The target is a lipoprotein from Bacteroidales.

Target sequence: MKKIFLAIAIAVMAMTTQSCLHGYEDYETTAVVEVVIPDSIELVQMQGTITLRNLSNGYKYSSSAFNLSSVQMDLMRGAYSLEAEGTLRFVNKKDKEKNKEVKYFRSSSDYVEITDHPTTIKAKLIFM

Starting nanobody, numbered sequentially along the chain: QVQLVESGGGLVQPGGSLRLSCAASGFTFSTSNFAWFRQAPGKEREGVSWLFSDDPNPTYVDSVKDRFTISRHNANNTVYLQMNMLKPEDTAIYYCAAYVPIRGGRPGSNNFYWGQGTQVTVSS

Structure prediction before any mutation:
């Protein structure tokens, strides 16, 4: 009787300790946020900020370090909201004079999951 | 430390003028791009005007073209927005923004900074 209770207690302890064996690196990842550029335009420069807000604790990760239309951020895995805004500098491919155009852009998503390493998020471009 | 400080907002009657200033510090002014943005109550933020360091010609949103003039003054690290023939629909908080090249980063990559904004109210 006592040996059975001890074996159960040890098994419960082992189960709880095994679930705690994952380190911080299992929860850390990289998000690659790619703002999707329409085929009708040629991107010249994208300047602004992308912000990911953790929906569980409200912590924000922001970056303005665009590589073309993409920004990379290191963050914890989880569920996030996405906000982006800034300036889009582009050429309309149908413009024979190749005039550079400038518009304010934004992107917004209420829910994105960041679970893979890396996680790629395709953000919808809205420009005015 | 990068700082952008807007000033020059206020209350003005329709048809009036205001000059907004954006004093910049903490970064190389001449290689940076600048913009003015605005946000009216209950509306999304929108672009107004842009200066790019590689283009001497400013860009304007259609609604302010020929009424607003963006300029930069390198000697005092200041960007201006001259606003003429003001209309009630120009009422908004106006924000200065800077796109500062990332030292050692990819060409064309920038850090983005906002000022705190200045209120412009056009009302009779």
């Amino acid at each position: 009787m006592k040996k059975i209770f001890l074996a159960i207690a040890i098994a419960v302890m082992a189960m709880t300790t095994q679930s705690c064996l994952h380190g911080y690196e299992d929860y850390e990842t990289t998000a690659v946020v790619e703002v999707v550029i329409p085929d009708s335009i040629e991107l010249v420069q994208m300047q602004g900020t992308i912000t990911l807000r953790n929906l569980s604790n409200g912590y924000k990760y922001s970056s303005s370090a665009f590589n073309l239309s993409s920004v990379q951020m290191d963050l914890m895995r989880g569920a996030y909201s996405l906000e982006a805004e800034g300036t889009l500098r582009f050429v309309n491919k149908k413009d024979k004079e190749k005039n550079k155009e400038v518009k304010y852009f934004r992107s917004s998503s209420d829910y994105v999951e960041i679970t893979d390493h890396p996680t790629t998020i395709k953000a919808k471009l809205i420009f005015m | 430390q990068v700082q952008l400080v807007e000033s020059g907002g206020g209350l003005v009657q329709p048809g009036g003028s205001l000059r907004l200033s954006c004093a910049a510090s903490g970064f190389t002014f001449s290689t940076s791009n600048f913009a003015w943005f605005r946000q009216a109550p209950g509306k999304e933020r929108e672009g107004v005007s842009w200066l790019f360091s590689d283009d001497p010609n400013p860009t304007y949103v259609d609604s302010v073209k020929d009424r607003f003039t963006i300029s930069r003054h390198n000697a005092n690290n200041t960007v201006y927005l001259q606003m003429n023939m003001l209309k009630p629909e120009d009422t908004a908080i106006y924000y200065c923004a800077a796109y500062v090249p990332i030292r050692g980063g990819r060409p064309g990559s920038n850090n983005f900074y906002w000022g705190q904004g200045t209120q412009v109210t056009v009302s009779s």

Every structure and binding outcome here comes from prediction, and none has been measured.

## Ser109→Val

We begin in the nanobody's CDR3 with Ser109→Val, which is expected to reduce affinity relative to the starting design. The serine only grazes the target's Phe66, while the valine rests against neighboring Ala65. So we gain some packing, but we give up a small side chain that can hydrogen-bond, and that may be the greater cost. The starting design remains the current lead.

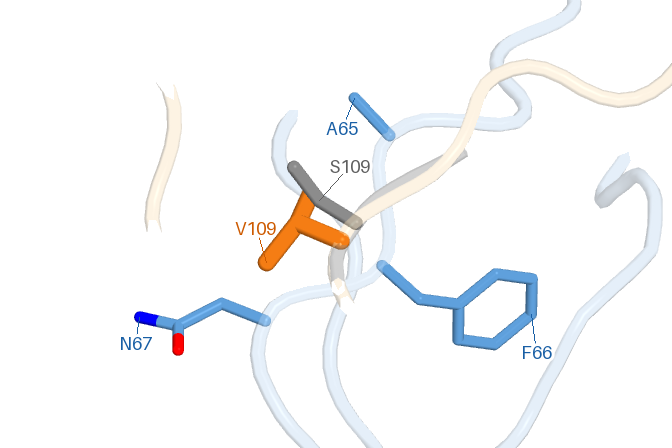
Ser109→Val, with the old side chain in gray, the new one in orange, and target residues Ala65, Phe66 and Asn67 in blue. Dashes in these pictures mark polar contacts in a single prediction; the text follows the consensus of the predictions, so the two can differ.

## Arg106→Tyr

In the same loop, Arg106→Tyr gives a much better predicted binder. The arginine lies against the target's Asn67, and the tyrosine covers both Asn67 and Phe66. Hydrogen bonds to the target's backbone also appear, from binder Tyr99 to Thr87 and from binder Ser109 to Phe66. A flat aromatic ring plausibly suits this uncharged stretch of target loop better than a flexible, charged chain does. We carry Tyr106 forward.

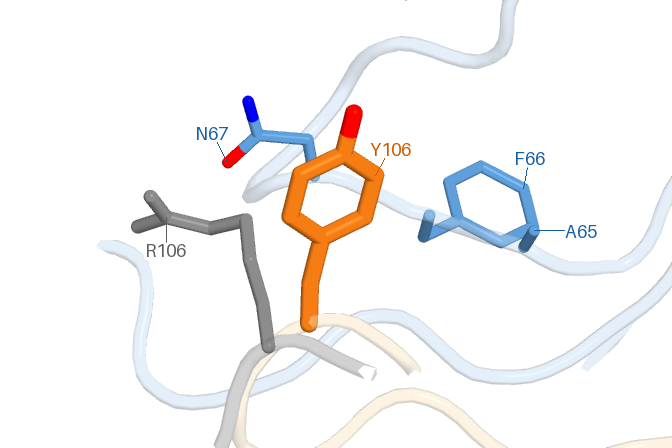
Arg106→Tyr beside the target's Ala65, Phe66 and Asn67.

## Asn33→Asp

Now to CDR1, where Asn33→Asp is computed to be favorable. Both side chains hydrogen-bond to the target's Gln47, and the carboxylate may be a better acceptor in nearly the same shape.

Other things move too. Binder Phe37 meets target Gly86, and binder Pro107 and Gly108 reach target Gln72, while binder Tyr99 lets go of target Thr87. We therefore can't pin the gain on a single bond. Asp33 joins the current lead.

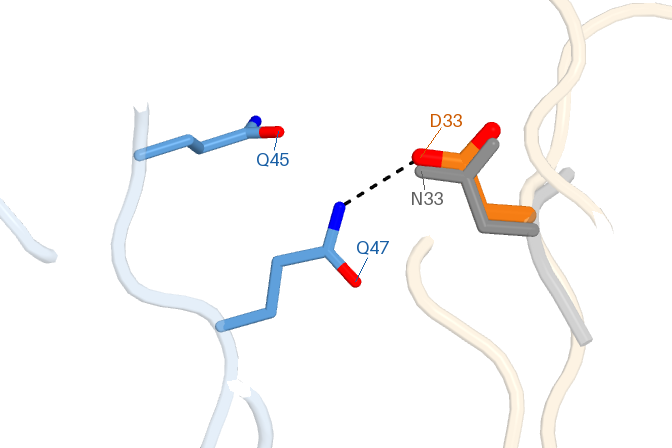
Asn33→Asp with target residues Gln45 and Gln47.

## Asn110→Asp

Try the same chemistry in CDR3, with Asn110→Asp, and predicted affinity is essentially unchanged. The asparagine hydrogen-bonds to the backbone of target Ser64. Aspartate keeps that bond and also engages the serine's side chain. Meanwhile, binder Asn111 loses its own bond to Ser64, and the contacts with target Gln72 disappear. The gains and losses seem to cancel, so we keep Asn110.

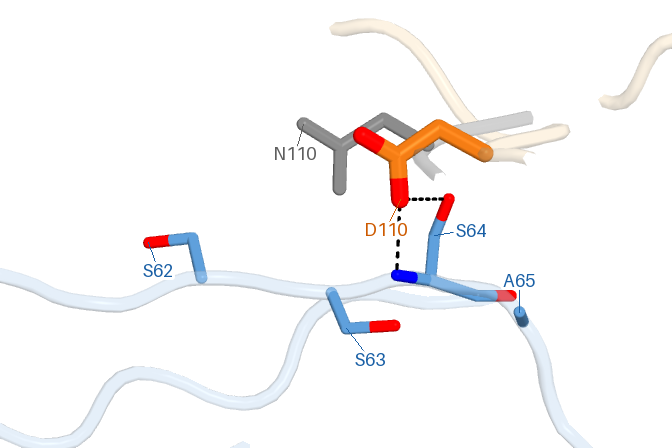
Asn110→Asp next to the target's Ser62, Ser63, Ser64 and Ala65.

## Phe112→Tyr

Near the end of CDR3, the Phe112→Tyr variant is expected to be a weaker binder than the current lead. Phenylalanine sits against the target's Gln47 and Gly48, and its backbone hydrogen-bonds to target Ser64. Tyrosine retains only the Gly48 contact.

Elsewhere, the binder recovers contacts with target Thr87 and Ala65 but gives up those with Gly86 and Gln72. Perhaps a hydroxyl on the tip of a rigid ring is hard to accommodate here. We set this swap aside.

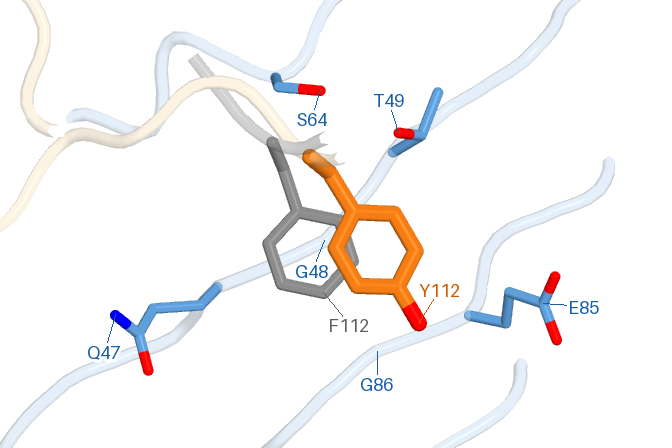
Phe112→Tyr among target residues Gln47, Gly48, Thr49, Ser64, Glu85 and Gly86.

## Phe52→Tyr

In CDR2, Phe52→Tyr is computed to be strongly unfavorable. The phenylalanine ring nestles against the target's Thr87, Arg89 and Val102. Tyrosine keeps the latter pair, but leaves Thr87 and hydrogen-bonds to target Gln47. Among several other shifts, binder Trp50 comes away from target Lys103. One reading is that satisfying the hydroxyl disturbs a well-fitted aromatic cluster, at a price the new bond can't repay. Phe52 stays.

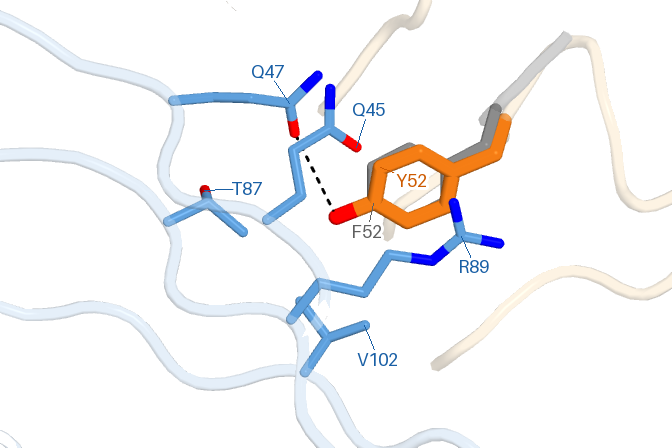
Phe52→Tyr with the target's Gln45, Gln47, Thr87, Arg89 and Val102.

## Thr59→His

Also in CDR2, Thr59→His comes out about level with the current lead by the score. Threonine touches the target's Val102, and histidine does the same. The larger ring finds no new partner, which suggests that this position has some room but gets little from using it. We stay with threonine.

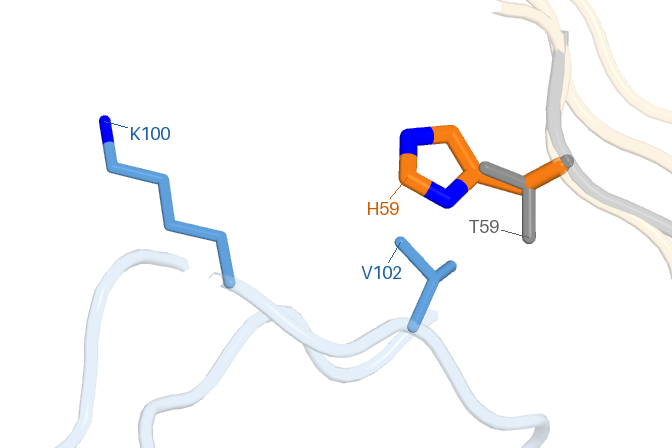
Thr59→His near target residues Lys100 and Val102.

## Asp33→Tyr

Back in CDR1, Asp33→Tyr is expected to reduce affinity sharply. Aspartate hydrogen-bonds to the target's Gln47. With tyrosine, the prediction doesn't settle on a reliable arrangement, so there are no new contacts for us to interpret. A bulky ring may not fit where a short polar group does, though that is only an inference. The current lead keeps Asp33.

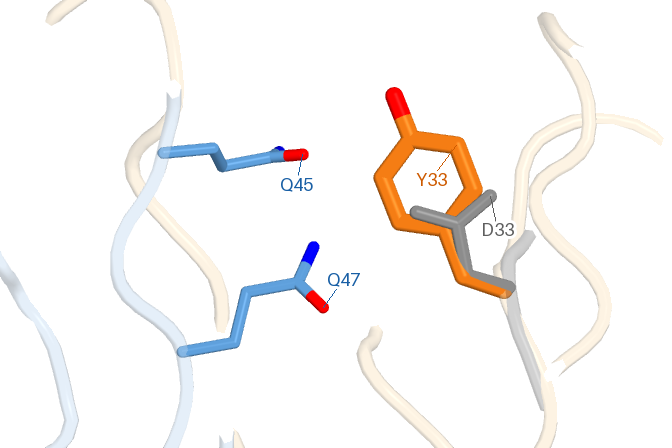
Asp33→Tyr alongside the target's Gln45 and Gln47.

## Phe112→Gln

We return to CDR3 for Phe112→Gln, a swap that is expected to enhance affinity. Like phenylalanine, glutamine lies against the target's Gly48. It gives up the contacts with Gln47 and Ser64, and instead hydrogen-bonds to target Thr49 and the backbone of Glu85.

Notice that the surrounding shifts match those we saw with tyrosine here: contacts return at target Thr87 and Ala65 and vanish at Gly86 and Gln72. Because the outcomes are opposite, the difference probably lies in the flexible amide reaching polar groups on the target's strands. Gln112 goes into the current lead.

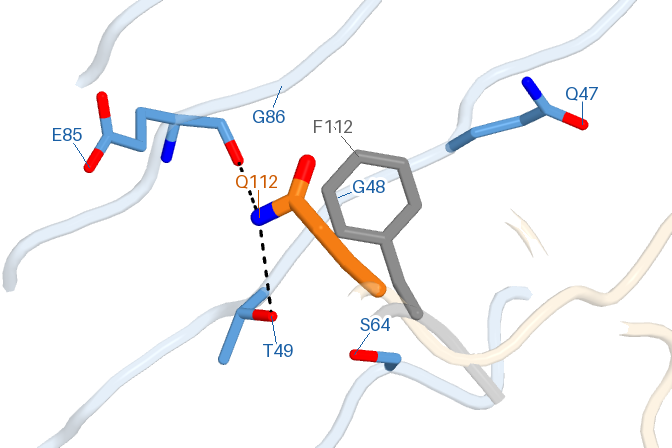
Phe112→Gln amid the target's Gln47, Gly48, Thr49, Ser64, Glu85 and Gly86.

## Trp50→Met

At the start of CDR2, Trp50→Met makes a poorer predicted binder. Tryptophan spreads across the target's Thr87, Val102 and Lys103, and also hydrogen-bonds to Thr87. Methionine still touches Thr87 and Val102, but loses both that bond and Lys103.

The binder's backbone at positions 49 and 50 does form bonds to target Tyr104. However, binder Phe52 no longer rests on Thr87, and binder Tyr99 loses its hydrogen bond there. The broad indole seems to help organize its neighbors, and we keep it.

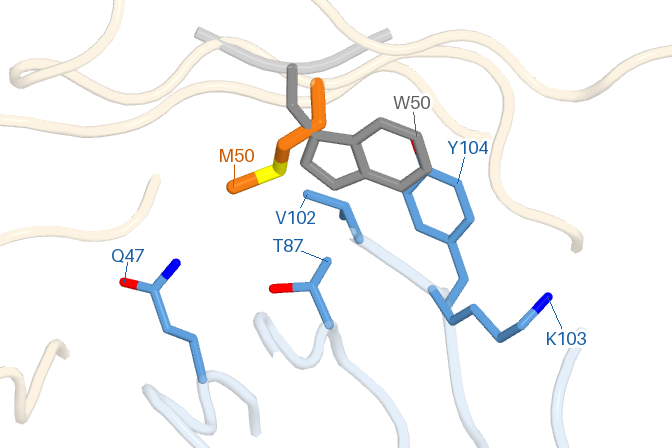
Trp50→Met with target residues Gln47, Thr87, Val102, Lys103 and Tyr104.

## Asp33→Arg

The CDR1 variant Asp33→Arg is far inferior by the score. We trade the aspartate that bonds to target Gln47 for a long, positive side chain, and the resulting structure is too uncertain to read. Charge reversal could contribute, but neutral tyrosine also fares badly, while short, neutral asparagine makes the bond. Size is the simpler common explanation. Asp33 remains.

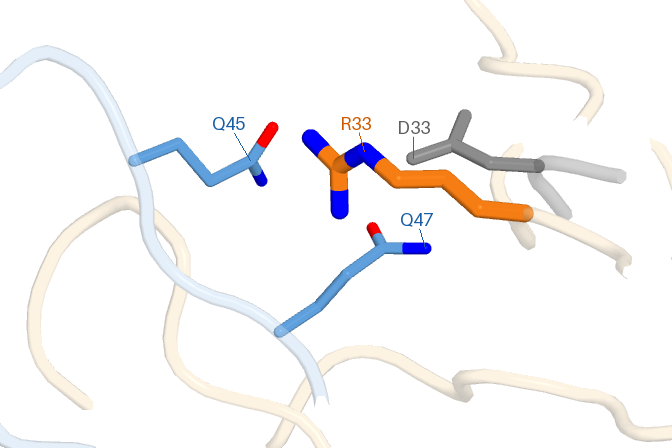
Asp33→Arg near target residues Gln45 and Gln47.

## Gly108→Thr

In the middle of CDR3, Gly108→Thr is expected to give a much weaker binder. The backbone hydrogen bond to the target's Gln45 survives, and threonine even adds packing against that residue. The losses lie farther off: binder Trp50 leaves target Lys103, and binder Phe52 and Tyr99 stop packing against target Thr87.

Glycine allows tight approaches and backbone angles that a branched residue resists, so threonine may shift the loop and unseat the aromatic cluster. We hold on to Gly108.

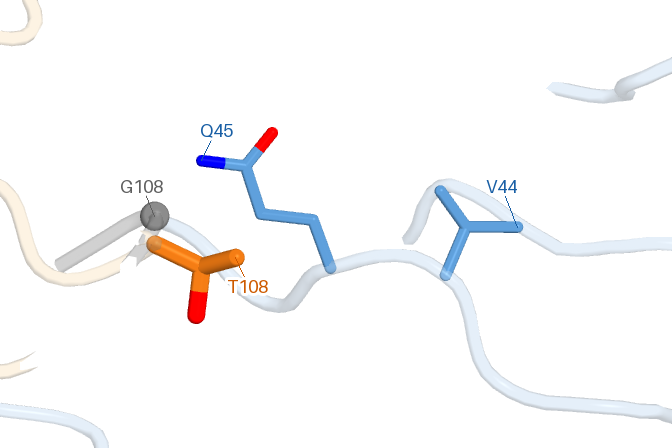
Gly108→Thr beside the target's Val44 and Gln45.

## Trp50→Lys

Next comes Trp50→Lys in CDR2, computed to be highly unfavorable. Lysine hydrogen-bonds to the target's Gln47 and Thr87, but supplies none of tryptophan's packing against Thr87, Val102 and Lys103. Binder Phe52 and Tyr99 lose their hold on Thr87 as well. Compare methionine, which keeps part of the packing and costs less. Together they suggest that covering this surface matters more than adding polar bonds. Trp50 stays in place.

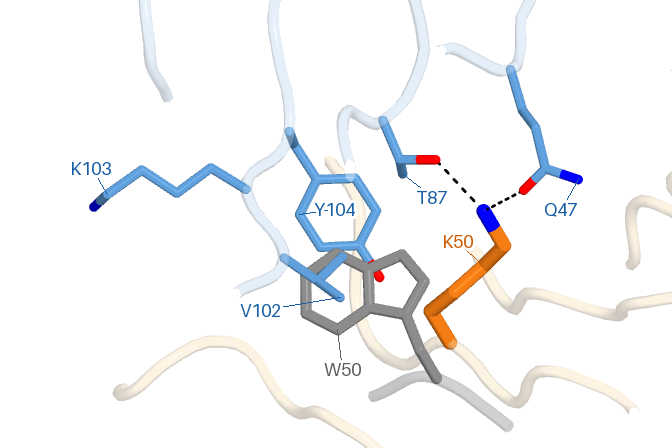
Trp50→Lys among the target's Gln47, Thr87, Val102, Lys103 and Tyr104.

## Phe52→His

Nearby in CDR2, Phe52→His is inferior to the current lead by the score. Histidine behaves much as tyrosine does: it stays against target Arg89 and Val102, bonds to Gln47, and loses Thr87. Some contacts appear elsewhere, including binder Trp50 against target Tyr104, but binder Ser109 loses its bond to the backbone of target Phe66. Both polar rings make the same trade, which points to the Thr87 packing as worth protecting. We retain phenylalanine.

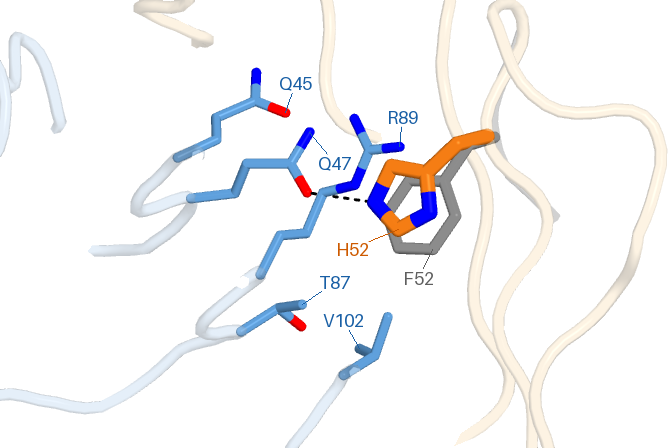
Phe52→His with target residues Gln45, Gln47, Thr87, Arg89 and Val102.

## Asn110→His

In CDR3, Asn110→His is computed to be roughly neutral. In the current lead, the asparagine now lies against the target's Gln47 and hydrogen-bonds to it, and histidine reproduces both interactions. At target Phe66, binder Tyr106 gains packing while binder Ser109 loses its hydrogen bond. That looks like an even exchange, and Asn110 stays.

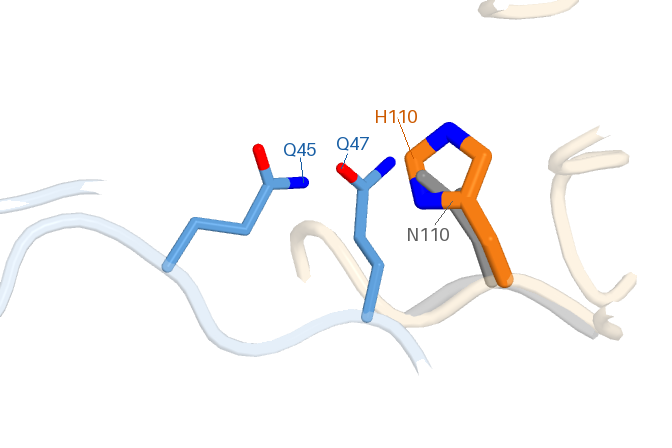
Asn110→His next to the target's Gln45 and Gln47.

## What this target wants

The best design overall carries Asn33→Asp + Arg106→Tyr + Phe112→Gln, and it is expected to be a much stronger binder than the starting nanobody. Its interface is predicted with confidence.

Final sequence: QVQLVESGGGLVQPGGSLRLSCAASGFTFSTSDFAWFRQAPGKEREGVSWLFSDDPNPTYVDSVKDRFTISRHNANNTVYLQMNMLKPEDTAIYYCAAYVPIRGGYPGSNNQYWGQGTQVTVSS

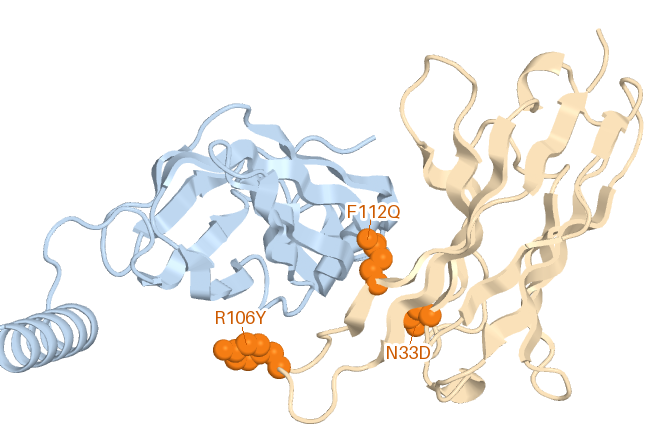
The whole final complex, with the target in pale blue, the binder in pale orange, and the side chains that differ from the start as orange spheres.

So what should we take away? The predictions favor aromatic packing over the target's strands. Binder Trp50, Phe52 and Tyr99 converge on target Thr87, and between them also cover Gln47, Arg89, Val102 and Lys103. Among the residues tried, position 50 does best with the broad indole and position 52 with a plain nonpolar ring.

Around that core, the predictions favor a short acceptor, aspartate, at binder position 33 for target Gln47. They prefer glutamine at 112 for target Thr49 and the Glu85 backbone, and tyrosine at 106 against the target loop at Asn67. Binder Gly108 and Ser109 appear best left small, while positions 59 and 110 accept histidine without a clear gain.

The modelled interface also has salt bridges, from binder Glu44 to target Arg106, binder Arg45 to target Glu85, and binder Asp54 to target Arg89. The binder's framework residues Phe37 and Trp114 rest on target Tyr104 and Glu85, respectively. No swap tests how much these contribute.

Finally, the predictions argue against bulky residues at binder position 33, polar rings at 52, flexible chains at 50, branched side chains at 108 or 109, and tyrosine at 112. In particular, they disfavor gaining a hydrogen bond at position 50 or 52 at the expense of that residue's packing against the target's Thr87.